An exposed aspartate, flanked by two arginines on the same helix, sits at the centre of this site on a four-helix bundle copper-binding protein. An 86-residue minibinder lays its strands across that helix and its neighbours.

Target: MHTQEMIAAHPHVQGNVNEALLRCIDLCHDCAQACTACADACLGEKGVSELIQCIRLNLDCADLCNASAGIGSRRTGSNQEVMKRVLEACAEACRVCAEECGKHATRHNHCRICADACRACEDACTRAIGTIKVAMH

Starting binder: DPDIYNVELDGKKYVAILYGKIYYYRYYYLYDKNDEIKYRVMRYLETGSIRVYGPDGELKYKLSLNEKDIDKITFEEKKKQAKKVN

Computed backbone of the complex, before any changes:
Amino acid sequence: MHTQEMIAAHPHVQGNVNEALLRCIDLCHDCAQACTACADACLGEKGVSELIQCIRLNLDCADLCNASAGIGSRRTGSNQEVMKRVLEACAEACRVCAEECGKHATRHNHCRICADACRACEDACTRAIGTIKVAMH
Amino acid sequence: DPDIYNVELDGKKYVAILYGKIYYYRYYYLYDKNDEIKYRVMRYLETGSIRVYGPDGELKYKLSLNEKDIDKITFEEKKKQAKKVN
Repeated sequence: MHTQEMIAAHPHVQGNVNEALLRCIDLCHDCAQACTACADACLGEKGVSELIQCIRLNLDCADLCNASAGIGSRRTGSNQEVMKRVLEACAEACRVCAEECGKHATRHNHCRICADACRACEDACTRAIGTIKVAMH
Repeated sequence: DPDIYNVELDGKKYVAILYGKIYYYRYYYLYDKNDEIKYRVMRYLETGSIRVYGPDGELKYKLSLNEKDIDKITFEEKKKQAKKVN
């Protein structure tokens, strides 16, 4: 991953690196990959009919993680309110995905791996949200 | 960071064995005295925050090693794997 190197080199950052946001971007990329792979692995299981909700939540979570990583990587201009809202949605998507994958973690190692990734991503999103300053009126 | 810890949670003893790493997050199985996995643990190294999940994935505890009020889980370092390995 080139997240820290690219952000540190950005002309608008000027040495003010938000570590929580950097970690969040990296965890979102990791979680999007884990959720995408887990959804496909679930499709290959003999008991796939018991994994439909897991598949659905994996796909939803992957989408939000990809969007969060993209928006979180941008430092030109400002879109702090939208970034905060997308990270809040991503944290919730990770939470519910981890909860569902966790039900299957003992039987399916890919569900355990995905639940772990989603739990880390949820935590990283929550920490990044706490660092976002939105001008309230 | 050690791969194996002795852990006490709510007055019961467990052995924590590392099974995964994701950036600054560490994941452990907590084995009870019967060598059964009782909990899965996620630890955030930067703050010492700990989340403990039951076997069905339900969040059971949310702890911090640096918090005065958190004596529900204490990690004790070991340099080698627990003696209970069969």

That aspartate is Asp116. Each variant mutates the reference, meaning the best binder so far. All structures and binding effects are computed rather than measured, and may be mistaken.

## Y27F and E58K

Binder Tyr27 rests against target Asp116 and hydrogen-bonds to its backbone, while loop residue Glu58 has no steady partner. What do Y27F and E58K do?

Result: The pair is predicted to strengthen binding and becomes the reference. Phe27 keeps the packing without the hydrogen bond, and Lys58 meets target Glu99, where opposite charges may help.

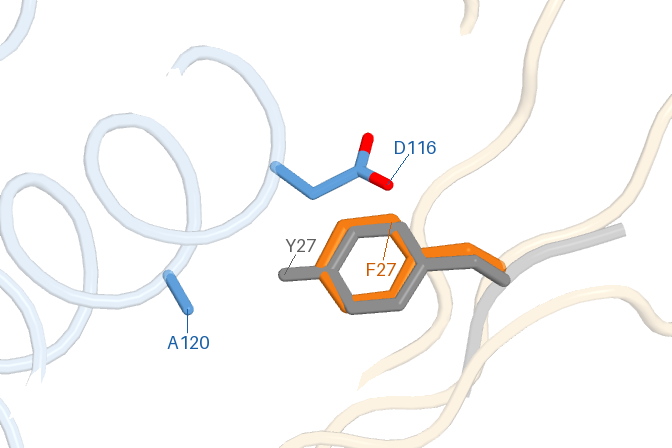
Y27F near target Asp116 and Ala120, with the old side chain gray, the new one orange and target residues blue. In every panel, a dashed line is a polar contact in that particular model; a bond that most other predictions lack is treated as absent in the text.

## F27Y and D56E

Binder Phe27 lies on target Asp116, and binder Asp56 grazes target Glu99 and Lys103. What if F27Y restores the hydroxyl, alongside D56E?

Result: Binding is predicted to weaken. The hydrogen bond returns and Glu56 stays peripheral. Both variants so far suggest that position 27 prefers a plain ring, though neither isolates it.

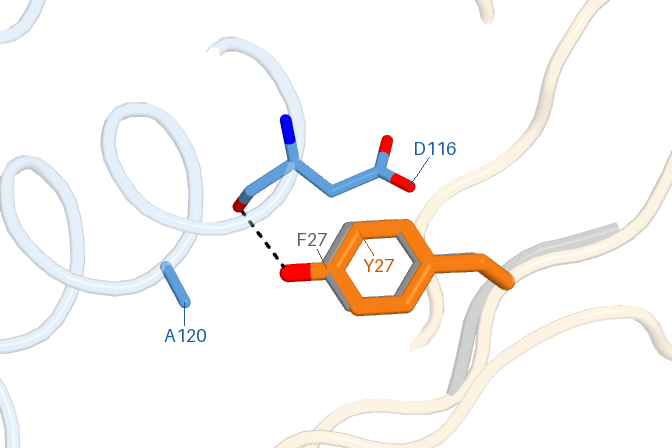
F27Y beside target Asp116 and Ala120.

## G57I and K58H

In a binder loop, Gly57's backbone hydrogen-bonds to target Arg119 and Lys58 touches target Glu99. How do G57I and K58H fare?

Result: They are predicted to weaken binding. Ile57 reaches target Gly102 and Lys103, which apparently does not make up for losing both earlier contacts.

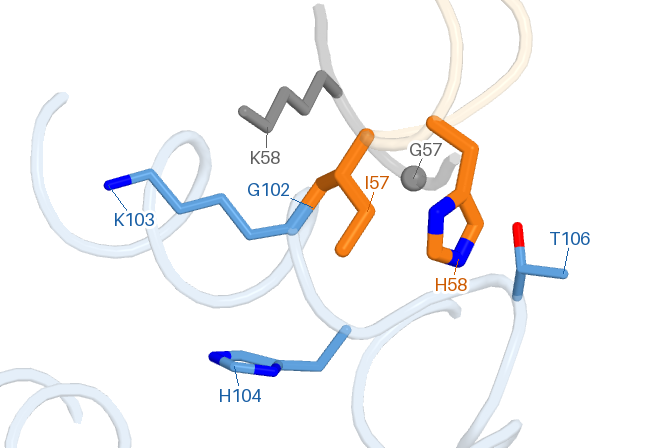
G57I and K58H near target Gly102 and Lys103, with the old binder laid onto the new pose.

## Y23M and R51H

Binder Tyr23 covers target Asp26 and Leu27. Binder Arg51 forms a salt bridge with target Asp123, close to target Arg127. Do Y23M and R51H matter?

Result: Predicted binding is about the same, and the reference stays. Met23 keeps the packing. His51 sheds both the salt bridge and a repulsion, which may cancel out.

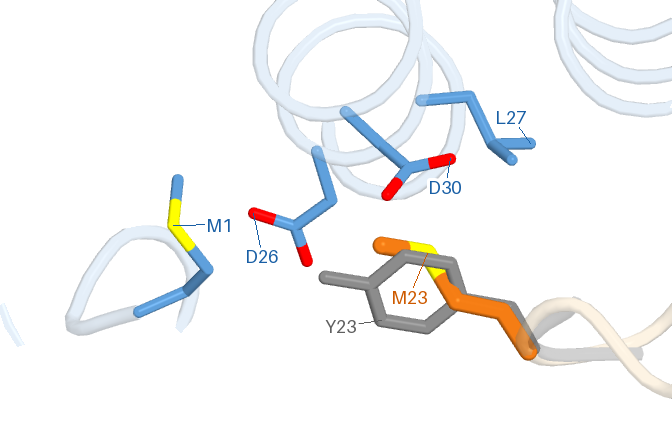
Y23M among target Asp26, Leu27 and Asp30.

## G20S and K21Y

Binder strand residues Gly20 and Lys21 make no lasting target contact. What comes of G20S and K21Y?

Result: Binding is predicted to hold level, so neither is kept. Ser20 only brushes target Arg112 and Asp116, and Tyr21 finds no partner.

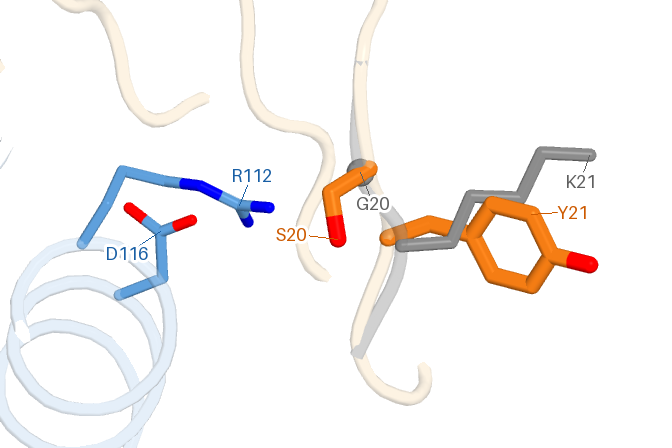
G20S and K21Y with target Arg112 and Asp116.

## Y23E and Y44M

Binder Tyr44 hydrogen-bonds to target Arg23 and leans on target Arg127, while binder Tyr23 covers target Asp26 and Leu27. What about Y23E with Y44M?

Result: This variant is predicted to weaken binding. Glu23 brings negative charge near Asp26, and Met44 touches both arginines without the hydrogen bond. Either could be responsible.

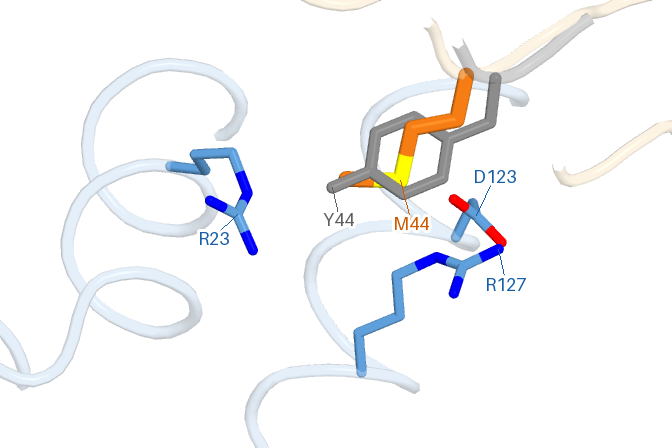
Y44M among target Arg23, Asp123 and Arg127.

## Y53V and P55E

Binder Tyr53 lies against target Arg119, and binder Pro55 skims target Gly102 and Lys103. Do Y53V and P55E shift anything?

Result: Little change in binding is predicted, and the reference stands. Both new residues make only faint contact. A new salt bridge from binder Arg40 to target Asp116 may offset the lost packing.

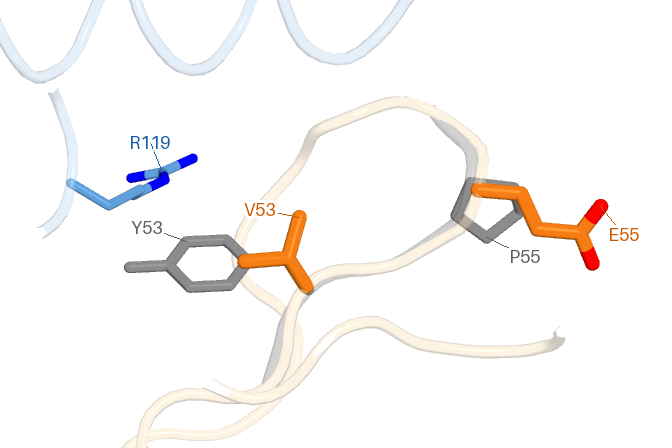
P55E and Y53V with target Arg119.

## F27R and K58Q

The binder's Phe27 and Lys58 contact target Asp116 and Glu99, respectively. What follows from F27R and K58Q?

Result: The mutations are predicted to weaken binding greatly, and the complex cannot be modelled reliably. Arginine might seem to suit Asp116, but the target's flanking arginines could repel it.

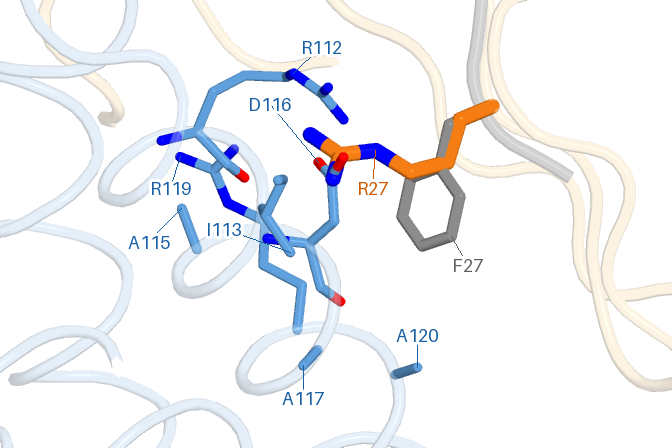
F27R laid onto the earlier design's pose, near target Arg112, Asp116 and Arg119.

## P55L and K79M

Binder Pro55 lightly touches target Gly102 and Lys103, while Lys79, on the binder's helix, has no steady contact. How do P55L and K79M compare?

Result: They are predicted to strengthen binding, and both join the reference. Leu55 adds just a glancing contact with target Thr106 and Met79 adds none, so the contacts leave the gain unexplained.

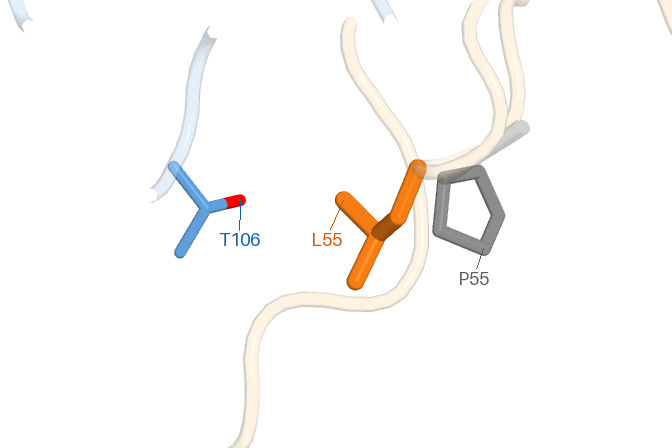
P55L beside target Thr106.

## Y19L and G57Y

Binder Tyr19 spans target Arg112 and Asp116, hydrogen-bonding to the latter, and binder Gly57 bonds to target Arg119. What happens with Y19L and G57Y?

Result: Binding is predicted to weaken sharply. Tyr57 keeps the backbone bond and adds packing, but Leu19 loses Asp116, and binder Arg40 loses its bond to target Thr106. The missing polar contacts may outweigh the new packing.

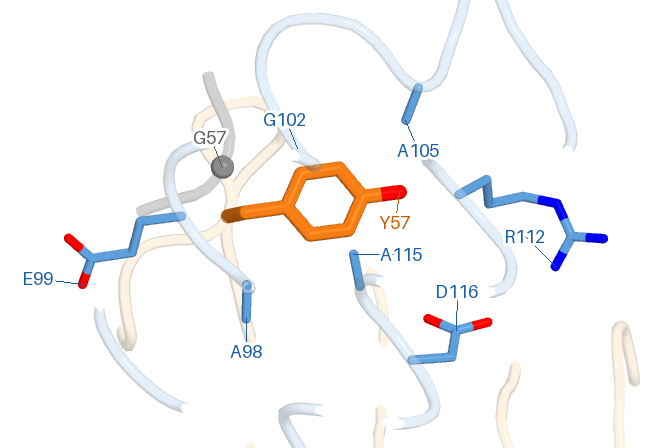
G57Y near target Gly102, Ala105 and Ala115.

## R40W and M42D

Binder Arg40 hydrogen-bonds to target Thr106 and touches target Arg112. On the same strand, Met42 covers target Arg119 and Ala120. What do R40W and M42D bring?

Result: Much weaker binding is predicted, with no trustworthy placement of the binder. Tryptophan may be too bulky, and aspartate may suit the nonpolar Ala120 surface poorly.

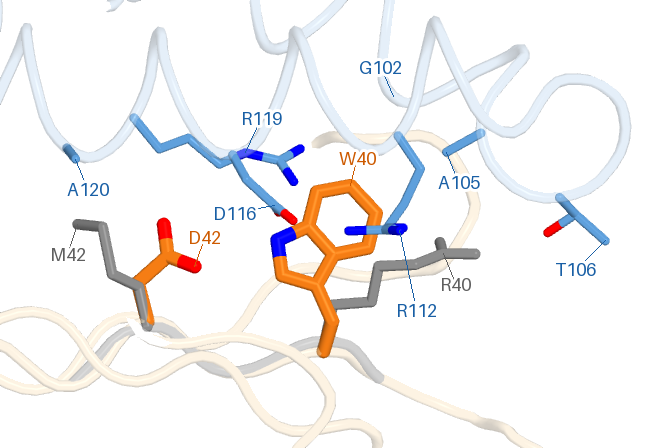
R40W and M42D laid onto the earlier design's pose, near target Thr106, Arg112, Arg119 and Ala120.

## R40Q and M42F

Starting from those same Arg40 and Met42 contacts, how does the binder respond to R40Q and M42F?

Result: This pair is also predicted to weaken binding greatly. Phe42 retains the packing, but Gln40 misses target Thr106, and hydrogen bonds to target Arg119 and Arg127 vanish elsewhere. The shorter side chain or the rigid ring may unsettle the sheet's fit.

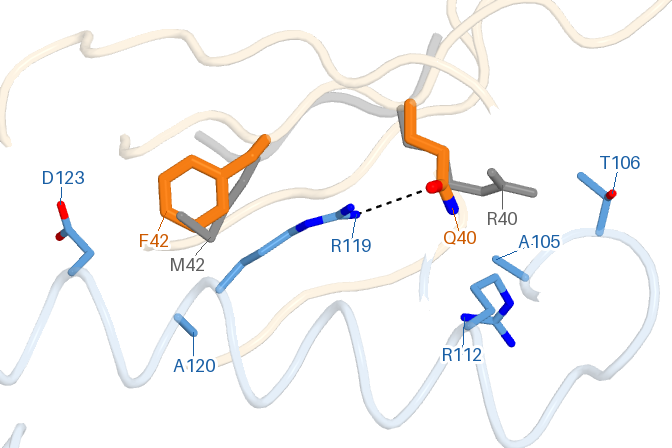
M42F and R40Q near target Thr106, Arg112, Arg119 and Ala120.

## M42F and Y44E

Binder Met42 sits over target Arg119 and Ala120, and binder Tyr44 links target Arg23 and Arg127. What if M42F comes with Y44E?

Result: The combination is predicted to weaken binding. Phe42 keeps both contacts, while Glu44 forms a salt bridge with Arg127 but loses Arg23. A charge pair may not replace tyrosine's reach, though Phe42 could share the blame.

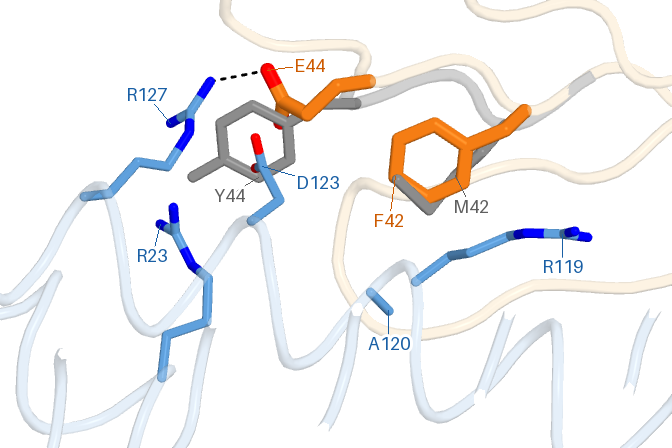
M42F and Y44E among target Arg23, Arg119, Ala120 and Arg127.

## I22N and G57R

Binder Ile22 nestles against target Asp116 and Ala117, and binder Gly57 holds target Arg119. Where do I22N and G57R lead?

Result: Predicted binding weakens steeply. Arg57 trades the backbone bond for a salt bridge with target Glu99, Asn22 scarcely makes contact, and the binder's neighbouring tyrosines rearrange. Isoleucine may help seat that stretch.

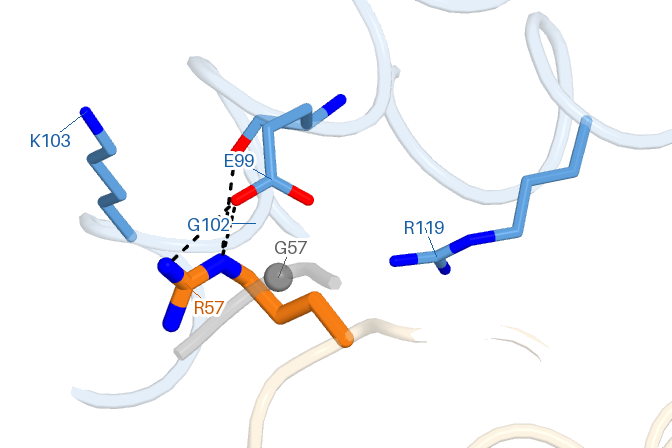
G57R near target Glu99, Gly102, Lys103 and Arg119.

## F27H and Y53F

The binder's Phe27 and Tyr53 press on target Asp116 and Arg119, respectively. What is the effect of changing rings with F27H and Y53F?

Result: The variant is predicted to weaken binding severely and yields no dependable structure. Since position 53 tolerates valine in another variant, the polar His27 is the likelier cause.

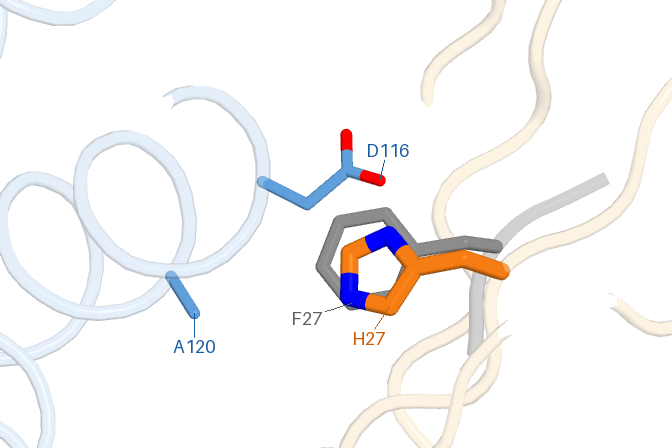
F27H with target Asp116 and Ala120.

## R51H and S64D

In the current reference, binder Arg51 only grazes target Asp123, and binder Ser64 has no steady partner. What do R51H and S64D do?

Result: Together they are predicted to strengthen binding, and both are kept. Neither adds a direct contact, but the backbone of binder Leu65 now hydrogen-bonds to target Arg127. Less positive charge near that arginine may let the loop approach.

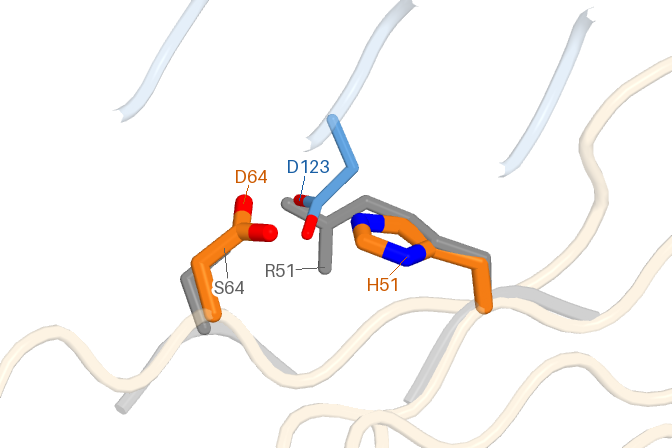
R51H and S64D with target Asp123.

## Y25I and Y44L

Binder Tyr25 lies across target Leu27, Ala120 and Asp123, hydrogen-bonding to Asp123 and the backbone of target Ala124. Binder Tyr44 engages target Arg23 and Arg127. How do the aliphatic replacements Y25I and Y44L fare?

Result: They are predicted to weaken binding greatly. Ile25 touches only Ala120 and Leu44 only Asp123. Losing both rings and their hydrogen bonds probably explains the drop.

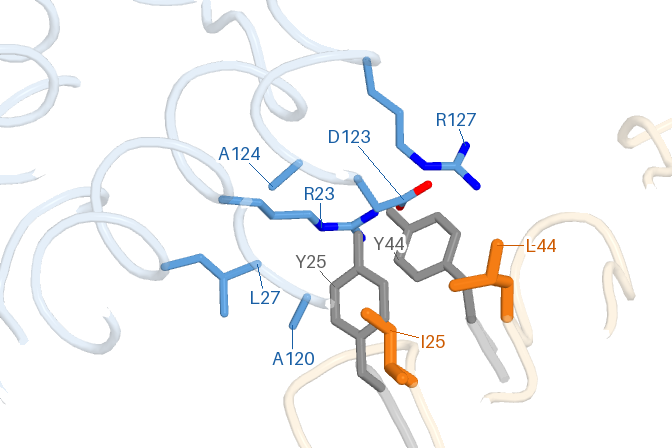
Y25I and Y44L among target Arg23, Leu27, Ala120, Asp123 and Arg127.

## What the target wants

The best design carries Y27F, R51H, P55L, E58K, S64D and K79M. It is predicted to bind far better than the start, with a confidently modelled interface.

Final binder: DPDIYNVELDGKKYVAILYGKIYYYRFYYLYDKNDEIKYRVMRYLETGSIHVYGLDGKLKYKLDLNEKDIDKITFEEKMKQAKKVN

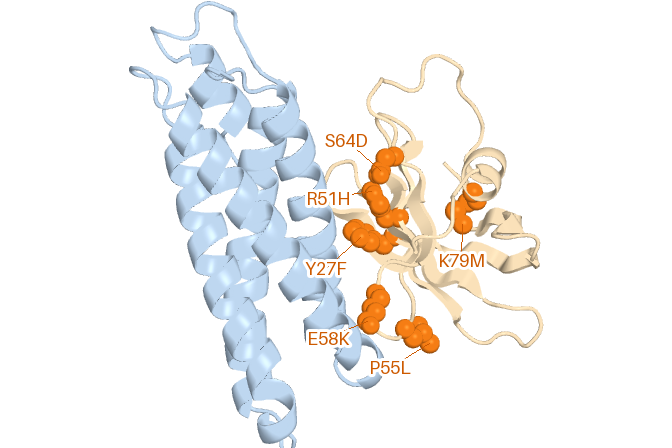
The final complex, with the target pale blue, the binder pale orange and side chains that differ from the start as orange spheres.

The predictions favor a binder sheet with a nonpolar centre, where Ile22, Phe27 and Met42 cover the target helix from Asp116 to Ala120. Around it, they favor long side chains that both pack and hydrogen-bond: the binder's Tyr19, Tyr25, Arg40 and Tyr44. At the edges, they lean toward glycine at binder position 57, lysine facing target Glu99 and less positive charge near target Arg127. Binder positions 53 and 55 appear more forgiving.

The predictions disfavor polar residues in that centre, an acid beside target Asp26, and replacing the hydrogen-bonding tyrosines, even in exchange for a salt bridge. Because every variant changes two residues, each single-position preference remains an inference.